The target was AP-4 complex subunit sigma: MAIKYFLLVNIRGKTRLSQYYESIPFEERPAMESEIIRKCLSRTEIQCSFVEYKDYKVIYRKYATLFFIVGVDTTENELAILELIHNYVEILDSCFDNVIMFNLDKAHFILDEMVSNGDIVEISKQHILEFVNLLYKQE

The starting nanobody, numbered sequentially like the target, was: QVQLQESGGGLVQAGGSLRLSCAVSGISLDYLILYWYRQAPGKQRELVAIIRDYLPAKYADSAKGRFTISRDNTKNTVYLQMDNLKPEDTAVYYCNANDDEDDYWGQGTQVTVSS

Here is the predicted structure of the unmutated complex.
Amino acid sequence: MAIKYFLLVNIRGKTRLSQYYESIPFEERPAMESEIIRKCLSRTEIQCSFVEYKDYKVIYRKYATLFFIVGVDTTENELAILELIHNYVEILDSCFDNVIMFNLDKAHFILDEMVSNGDIVEISKQHILEFVNLLYKQE
Amino acid sequence: QVQLQESGGGLVQAGGSLRLSCAVSGISLDYLILYWYRQAPGKQRELVAIIRDYLPAKYADSAKGRFTISRDNTKNTVYLQMDNLKPEDTAVYYCNANDDEDDYWGQGTQVTVSS
Repeated sequence: MAIKYFLLVNIRGKTRLSQYYESIPFEERPAMESEIIRKCLSRTEIQCSFVEYKDYKVIYRKYATLFFIVGVDTTENELAILELIHNYVEILDSCFDNVIMFNLDKAHFILDEMVSNGDIVEISKQHILEFVNLLYKQE
Repeated sequence: QVQLQESGGGLVQAGGSLRLSCAVSGISLDYLILYWYRQAPGKQRELVAIIRDYLPAKYADSAKGRFTISRDNTKNTVYLQMDNLKPEDTAVYYCNANDDEDDYWGQGTQVTVSS
């Protein structure tokens, strides 16, 4: 799998987390993010969960108050990315009472355990939660 | 202009039931995490239940098995069904909503459980 980036964006269009796995020039990122965010947030929950952008796909899902937006190359299995998003959300929900609002550092660590260099490397909720518990003394 | 209005509180005997309502205006429930909190006299406010779109409801240990949080999107209203009430459930119950940027609070509704 070749994941280009992973974004968490609230319903007001504010980016809460961004992780890039491809060397996209910093000067290009604001315009790209603006267009992607606009496209994803303008859709209803009934609409298709992917958007074509330039020469790649953007897969997204809304959970609670956040949009989870993943840029991937055109050869990727869309269902696998949707499952990655779902697994990530379940792990975040297990770690704290309010999904992500005040624990962005932990959200970054969890994402880094699941995706490395654009590839999905860990999908086991239990393995990730054991890692998080060791680092953060989960209550 | 987001407003939360609780109702349904009152006096009830131990073992009884109440249903609290939180009517939300100014924003759809689809864009909110909704919470019930309670605060007893002399105690800190505590979380009771959470409801969110596309995720299972969560409950505090003190509420599990007795309380049920639910929503009606057509009325834009969240409910807390409270069964088998105990004197220690006596508190002001608050509806709270969050859209990842702002918190919104209701005024609270008093629940009193007599022994």

All structures and effects reported here are a model's predictions, plausible but untested by experiment.

The first mutant combined Y31L in CDR1 with K58R in CDR2. Y31 had rested against target I11 and K62, while K58 had formed a salt bridge with target D93 and hydrogen bonds to the backbone of target D93 and F96. The pair was predicted to be damaging, so the starting sequence remained the working design. L31 kept only target I11, and R58 only the salt bridge, suggesting a cost from lost packing, lost hydrogen bonds or both.

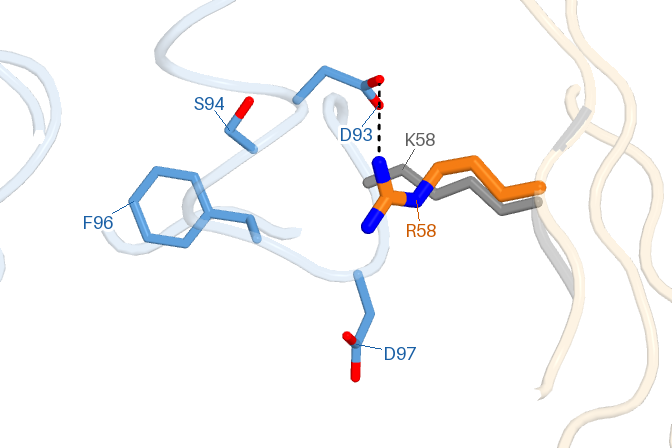
K58R, with the old side chain in gray, the new one in orange and target D93, F96 and D97 in blue. Throughout, dashed lines are the polar contacts of just the one model drawn; the text goes by what most predictions agree on, which may be fewer bonds.

K58R was next paired with D102E in CDR3, changing residues that had formed salt bridges with target D93 and R12, respectively. This mutant was predicted to be tolerated, with no clear gain, and was not kept. R58 still engaged target D93, whereas E102 only grazed target R12. Both mutations preserved charge, which may explain the neutral result.

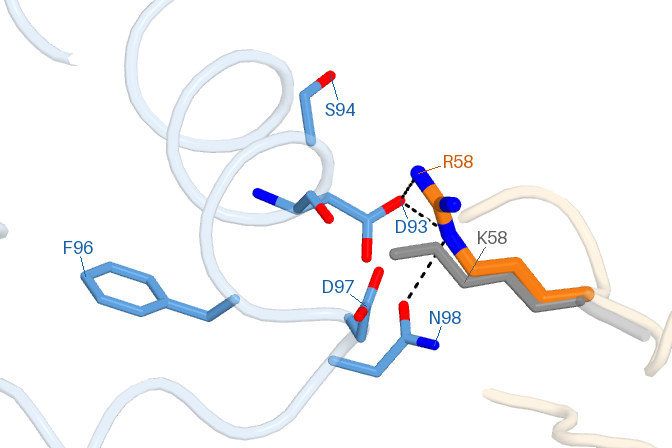
K58R beside target D93, F96 and D97.

L34M altered a binder residue with no lasting target contact, and the accompanying N98A shortened one that had lain against target M101. Together they were predicted to be damaging. A98 hardly reached the target, and the salt bridge from binder D53 to target K62 disappeared. Other contacts came and went, leaving no clear cause.

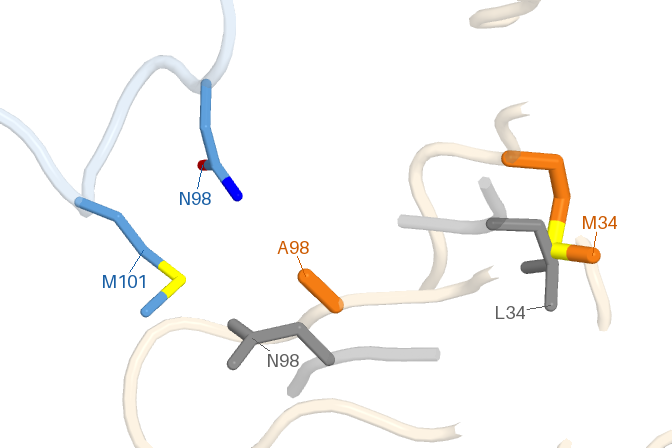
Binder mutations N98A and L34M, with target N98 and M101.

D30N and D100L each removed a negative charge. The D30 backbone had hydrogen-bonded to target K62, while D100 had contacted target N10 and L66 and formed a salt bridge with target R16. The predicted effect was severely damaging, and the binder could not be placed reliably. Leucine cannot reproduce the polar bonds of a carboxylate, making D100L a plausible cause, although D30N may have contributed.

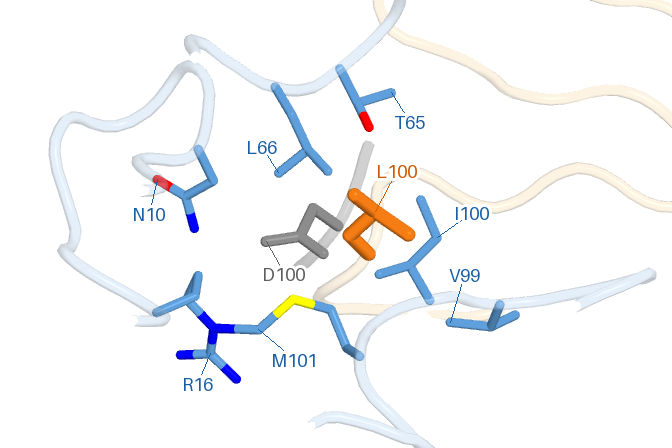
D100L with target N10, R16 and L66.

Y31L, L32Y and I33V rewrote a stretch of CDR1. Y31 had contacted target I11 and K62, L32 had grazed target T65, and I33 had sat against target A64 and T65. The combination was predicted to be advantageous and became the working design. L31 retained target I11, while Y32 and V33 made only light contacts. The binder shifted, bringing its Y54, L55 and D99 against target V89, E90 and T65, respectively, and giving up polar bonds to target K62. The benefit may have come from this repositioning, but could not be assigned to one mutation.

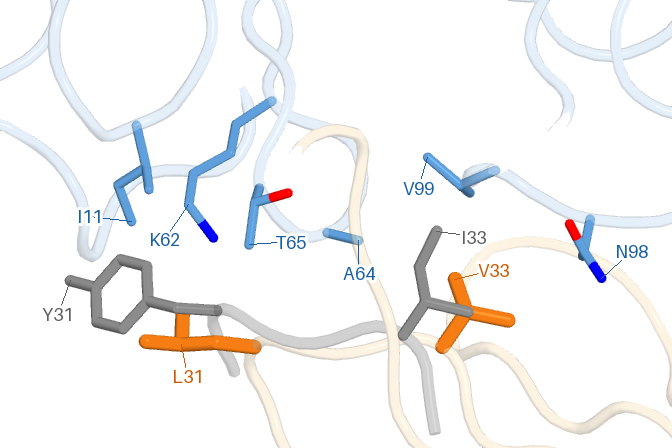
Y31L and I33V near target I11, K62, A64 and T65.

Y35F, Y54W and D99E were then introduced together. Y35 had leaned on target N98, Y54 on target Y63 and V89, and D99 on target T65, with a salt bridge to target R12. These mutations were predicted to be damaging. E99 preserved the aspartate's contacts, but F35 scarcely met target N98, and W54 exchanged target V89 for Q47 as the binder moved. An aromatic ring alone may not have been enough at one or both tyrosine sites.

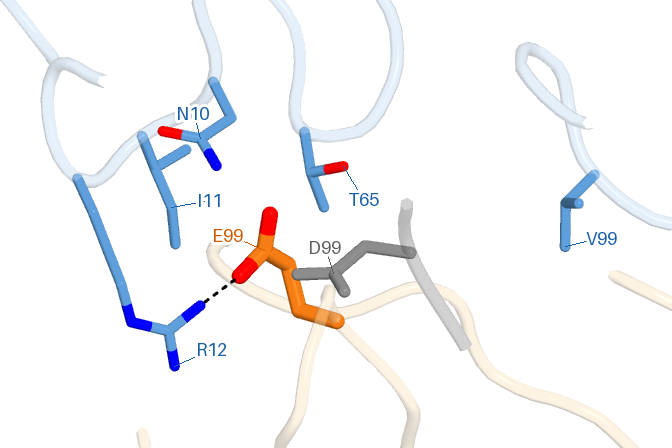
D99E beside target I11, R12 and T65.

Another mutant carried L31R, R52N and D99R. L31 had touched target I11, while R52 and D99 had formed salt bridges with target D93 and R12, respectively. It was predicted to be highly damaging, and no dependable binding arrangement emerged. Charge offered a likely explanation, since the mutant removed a partner for an acidic target residue and put arginine where an acid had faced target R12.

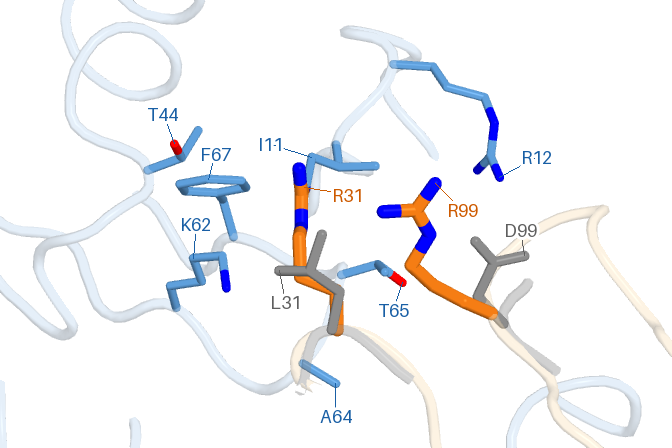
L31R and D99R, overlaid on the working design's pose, with target I11, R12 and T65.

Y54M, L55N and D100T spanned CDR2 and CDR3. Y54 had covered target Y63 and V89, L55 had lain along target E90 and D93, and D100 had bonded to target N10, R12 and R16. The prediction was that they were severely damaging. The complex was too uncertain to assign new contacts, but reduced nonpolar packing and the missing negative charge could both have mattered.

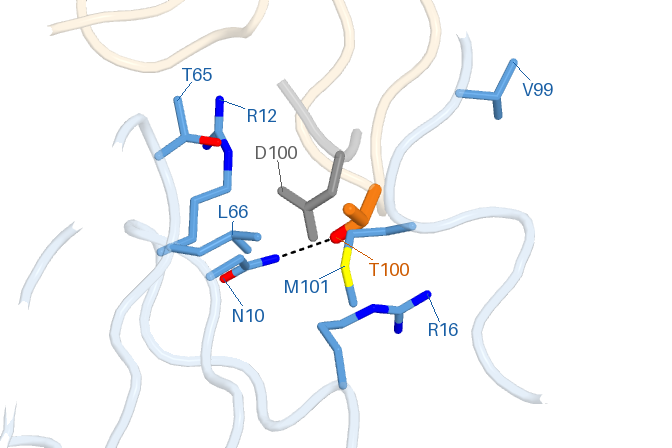
D100T with target N10, R12 and R16.

L31M and Y54L replaced the side chain touching target I11 and the ring spanning target Y63 and V89. This pairing was predicted to be damaging. M31 still met target I11, but L54 reached only target Y63. The binder shifted, and its L55 came away from target E90 and D93, suggesting that leucine could not stand in for the broader ring.

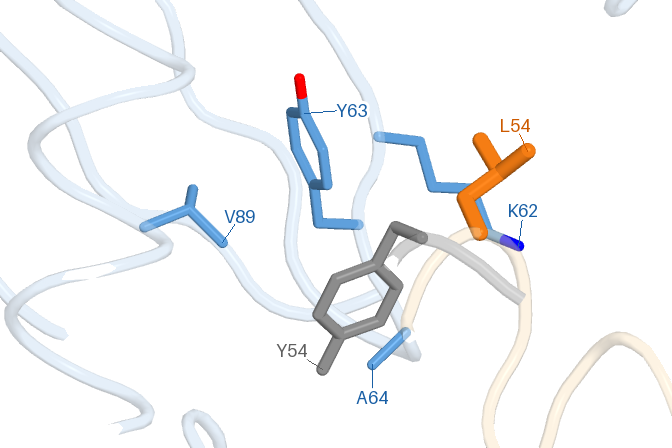
Y54L near target Y63 and V89.

L34M was then combined with D102E. L34 had made no persistent target contact, and D102 had formed a salt bridge with target R12. Predicted to be advantageous, both mutations entered the working design. M34 remained out of contact and E102 only brushed target R12, so the contacts did not explain the gain. Each mutation had appeared earlier in a mutant that brought no benefit, which suggested a dependence on the surrounding sequence.

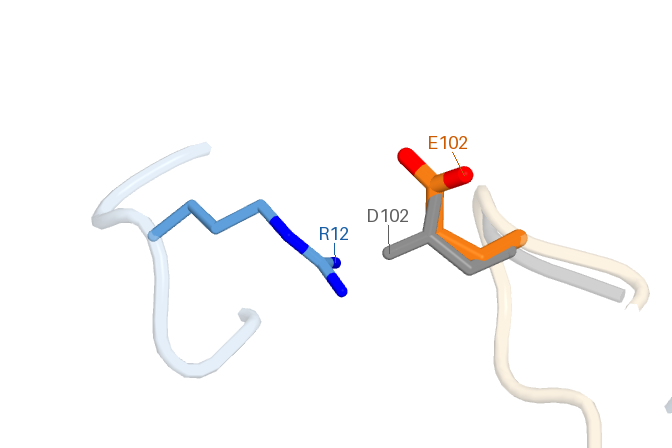
D102E beside target R12.

L29A, K58R and N98A followed. L29 had lacked a stable target contact, K58 had bonded to the side chain and backbone of target D93, and binder N98 had lightly touched target N98 and V99. The set was predicted to be tolerated, without improvement, and the working design was unchanged. R58 added a salt bridge to target D97 and a hydrogen bond to the backbone of target F96, while neither alanine made much contact. Any benefit may have been offset elsewhere.

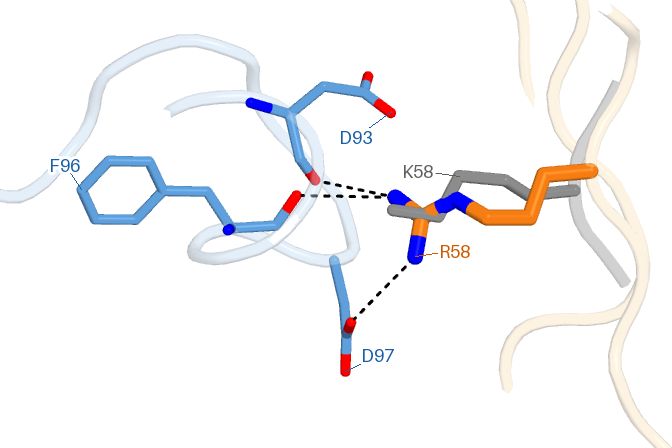
K58R with target D93, F96 and D97.

L29A and K58R were also tested with Y54G, which removed the ring lying against target Y63 and V89. The result was predicted to be strongly damaging. R58 maintained its bonds to target D93, but G54 scarcely reached target Y63, and the displaced binder lost CDR1 contacts with target I11 and T65. Glycine offers no side chain for packing and makes loops more flexible, so it was the likeliest cause.

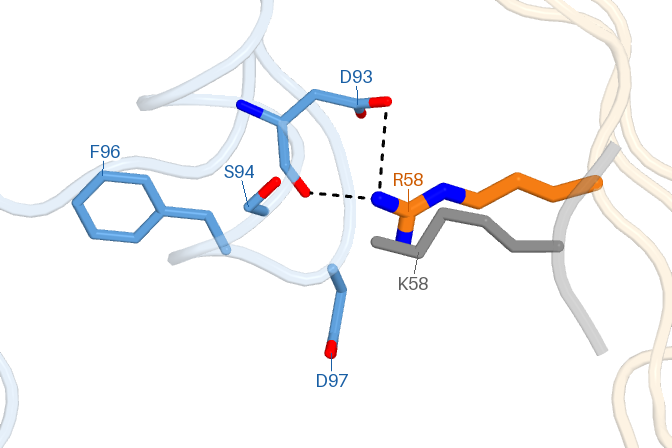
K58R near target D93, S94, F96 and D97.

L31F enlarged a residue that had touched target I11 and shared a backbone hydrogen bond with target T65, while Y35A removed a ring resting on target N98. This mutant was predicted to be highly damaging. F31 contacted target I11 and K62, but A35 had no lasting partner, and binder Y54 lost target V89 as the pose changed. The gap left by Y35 may have unsettled the interface, though added bulk at position 31 could also have done so.

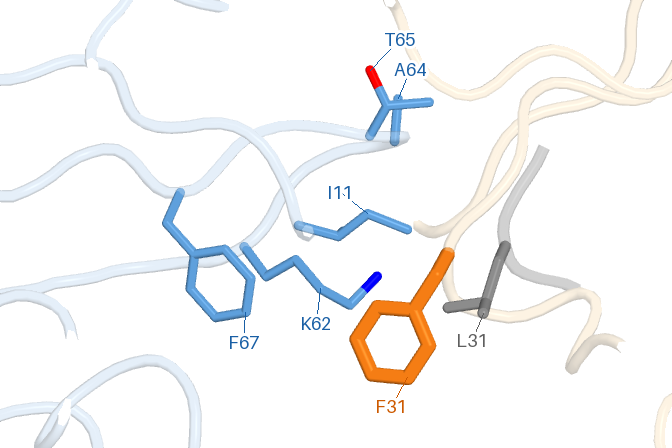
L31F beside target I11, K62 and T65.

L31Y restored the original tyrosine next to target I11, and R52K changed a salt-bridge partner of target D93. The two were predicted to be severely damaging. Y31 lay against target K62 instead of I11, and K52 kept the salt bridge. Farther away, binder D100 and E101 lost salt bridges to target R12 and K14, respectively. Those losses may have mattered, as the local changes hardly explained so large an effect.

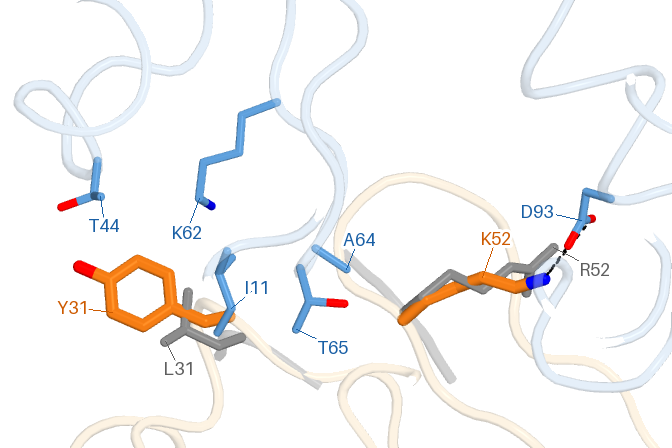
L31Y and R52K with target I11, K62, T65 and D93.

Y54G and D100G removed the side chains that had engaged target Y63 and V89 at one site and target N10, R12, R16 and M101 at another. Their removal was predicted to be strongly damaging. Both glycines made only glancing contacts, and the binder moved, separating its Y35 from target N98. Aromatic packing and charge pairing had probably both helped to hold it in place.

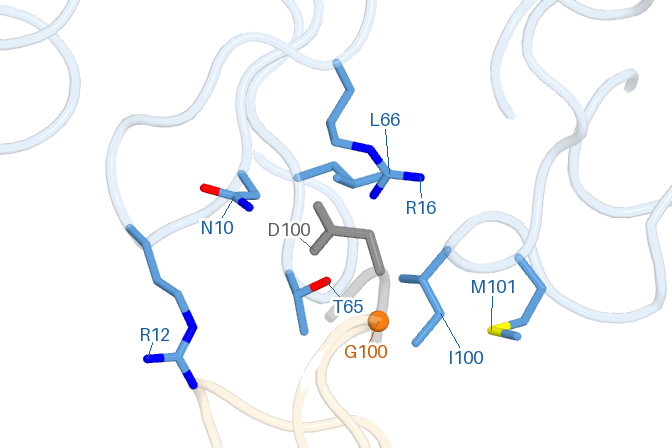
D100G near target N10, R12, R16 and M101.

Y54G was next joined by A57N and K58R. Y54 had contacted target Y63 and V89, K58 had bonded to target D93, and A57 had had no regular partner. The predicted effect was damaging. N57 made no lasting contact and R58 reproduced the lysine's bonds, but G54 only skimmed target Y63 and the binder shifted. The missing ring was again the most plausible reason.

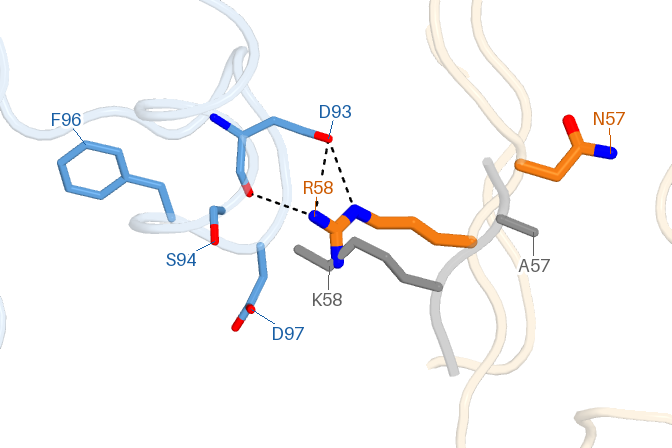
K58R and A57N with target D93, F96 and D97.

Y35K and R52S replaced the ring against target N98 and an arginine paired with target D93. They were predicted to be very damaging. K35 merely grazed target M101, and S52 made no sustained contact. Serine was presumably too short to reach the aspartate, and flexible, charged lysine was probably a poor substitute for a flat ring.

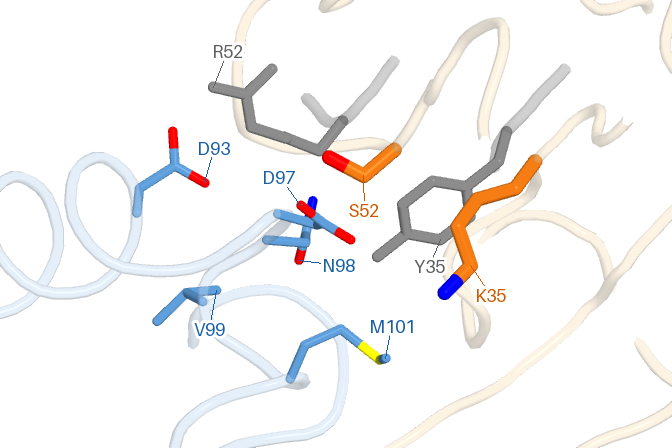
Y35K and R52S near target D93, N98 and M101.

K58R and N98A were tested as a pair. K58 had bonded to target D93, and binder N98 had made faint contact with target N98 and V99. This mutant was predicted to be advantageous and became the working design. R58 formed salt bridges with both target D93 and D97, while A98 touched the target only lightly. Binder Y35 gained a hydrogen bond to the backbone of target V99, and binder N96 one to target N98. Arginine's reach and the room left by alanine may both have helped in this background. The same pair had been neutral alongside L29A, implying that L29 mattered despite its lack of stable target contact.

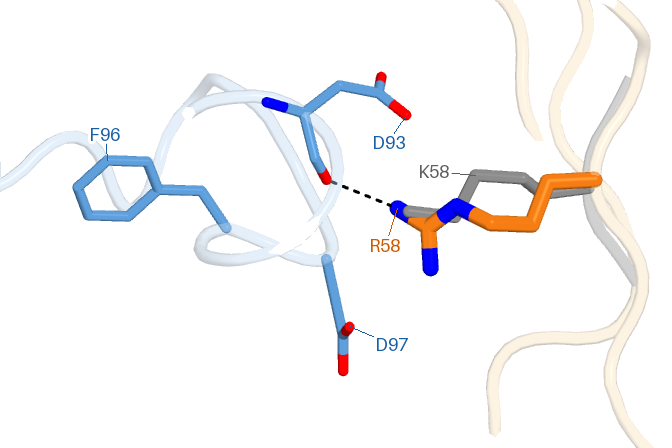
K58R beside target D93, F96 and D97.

The best design overall carried Y31L, L32Y, I33V, L34M, K58R, N98A and D102E, a combination predicted to be highly advantageous relative to the start, with a confidently modelled interface. Its sequence was: QVQLQESGGGLVQAGGSLRLSCAVSGISLDLYVMYWYRQAPGKQRELVAIIRDYLPARYADSAKGRFTISRDNTKNTVYLQMDNLKPEDTAVYYCNAADDEEDYWGQGTQVTVSS

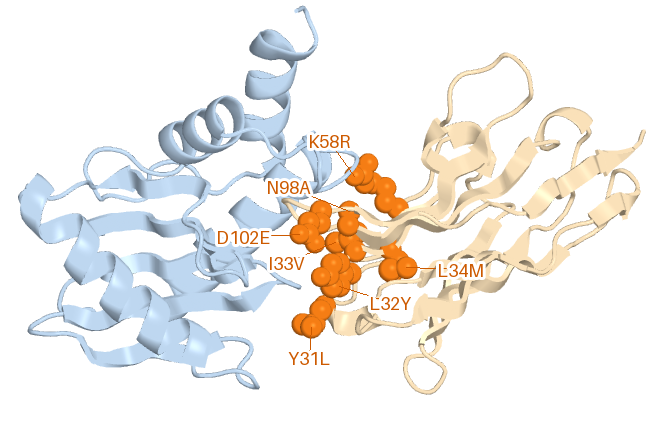
The final complex, with the target in pale blue, the binder in pale orange and the side chains that differ from the start as orange spheres.

Taken together, the predictions favored a binder that matched two oppositely charged patches on the target. An acidic CDR3, from D99 to E102, faced target R12, K14 and R16, with binder D100 and E101 also hydrogen-bonding to target N10. Arginines at binder positions 52 and 58 met target D93, with R58 extending to target D97. Packing came from tyrosine at binder position 54 against target Y63 and V89, leucine at 55 along the target helix at E90 and D93, and tyrosine at 35 against target N98. Leucine was retained at binder position 31, whose backbone bonded to target T65, and alanine suited binder position 98 when accompanied by R58.

The predictions disfavored mutants that removed or reversed the charge of binder D99 or D100, replaced Y35, R52 or Y54, or returned an aromatic ring to position 31. They also argued against trimming binder L29. Because every mutant carried several mutations, these preferences were better supported as a pattern than as rules for individual residues.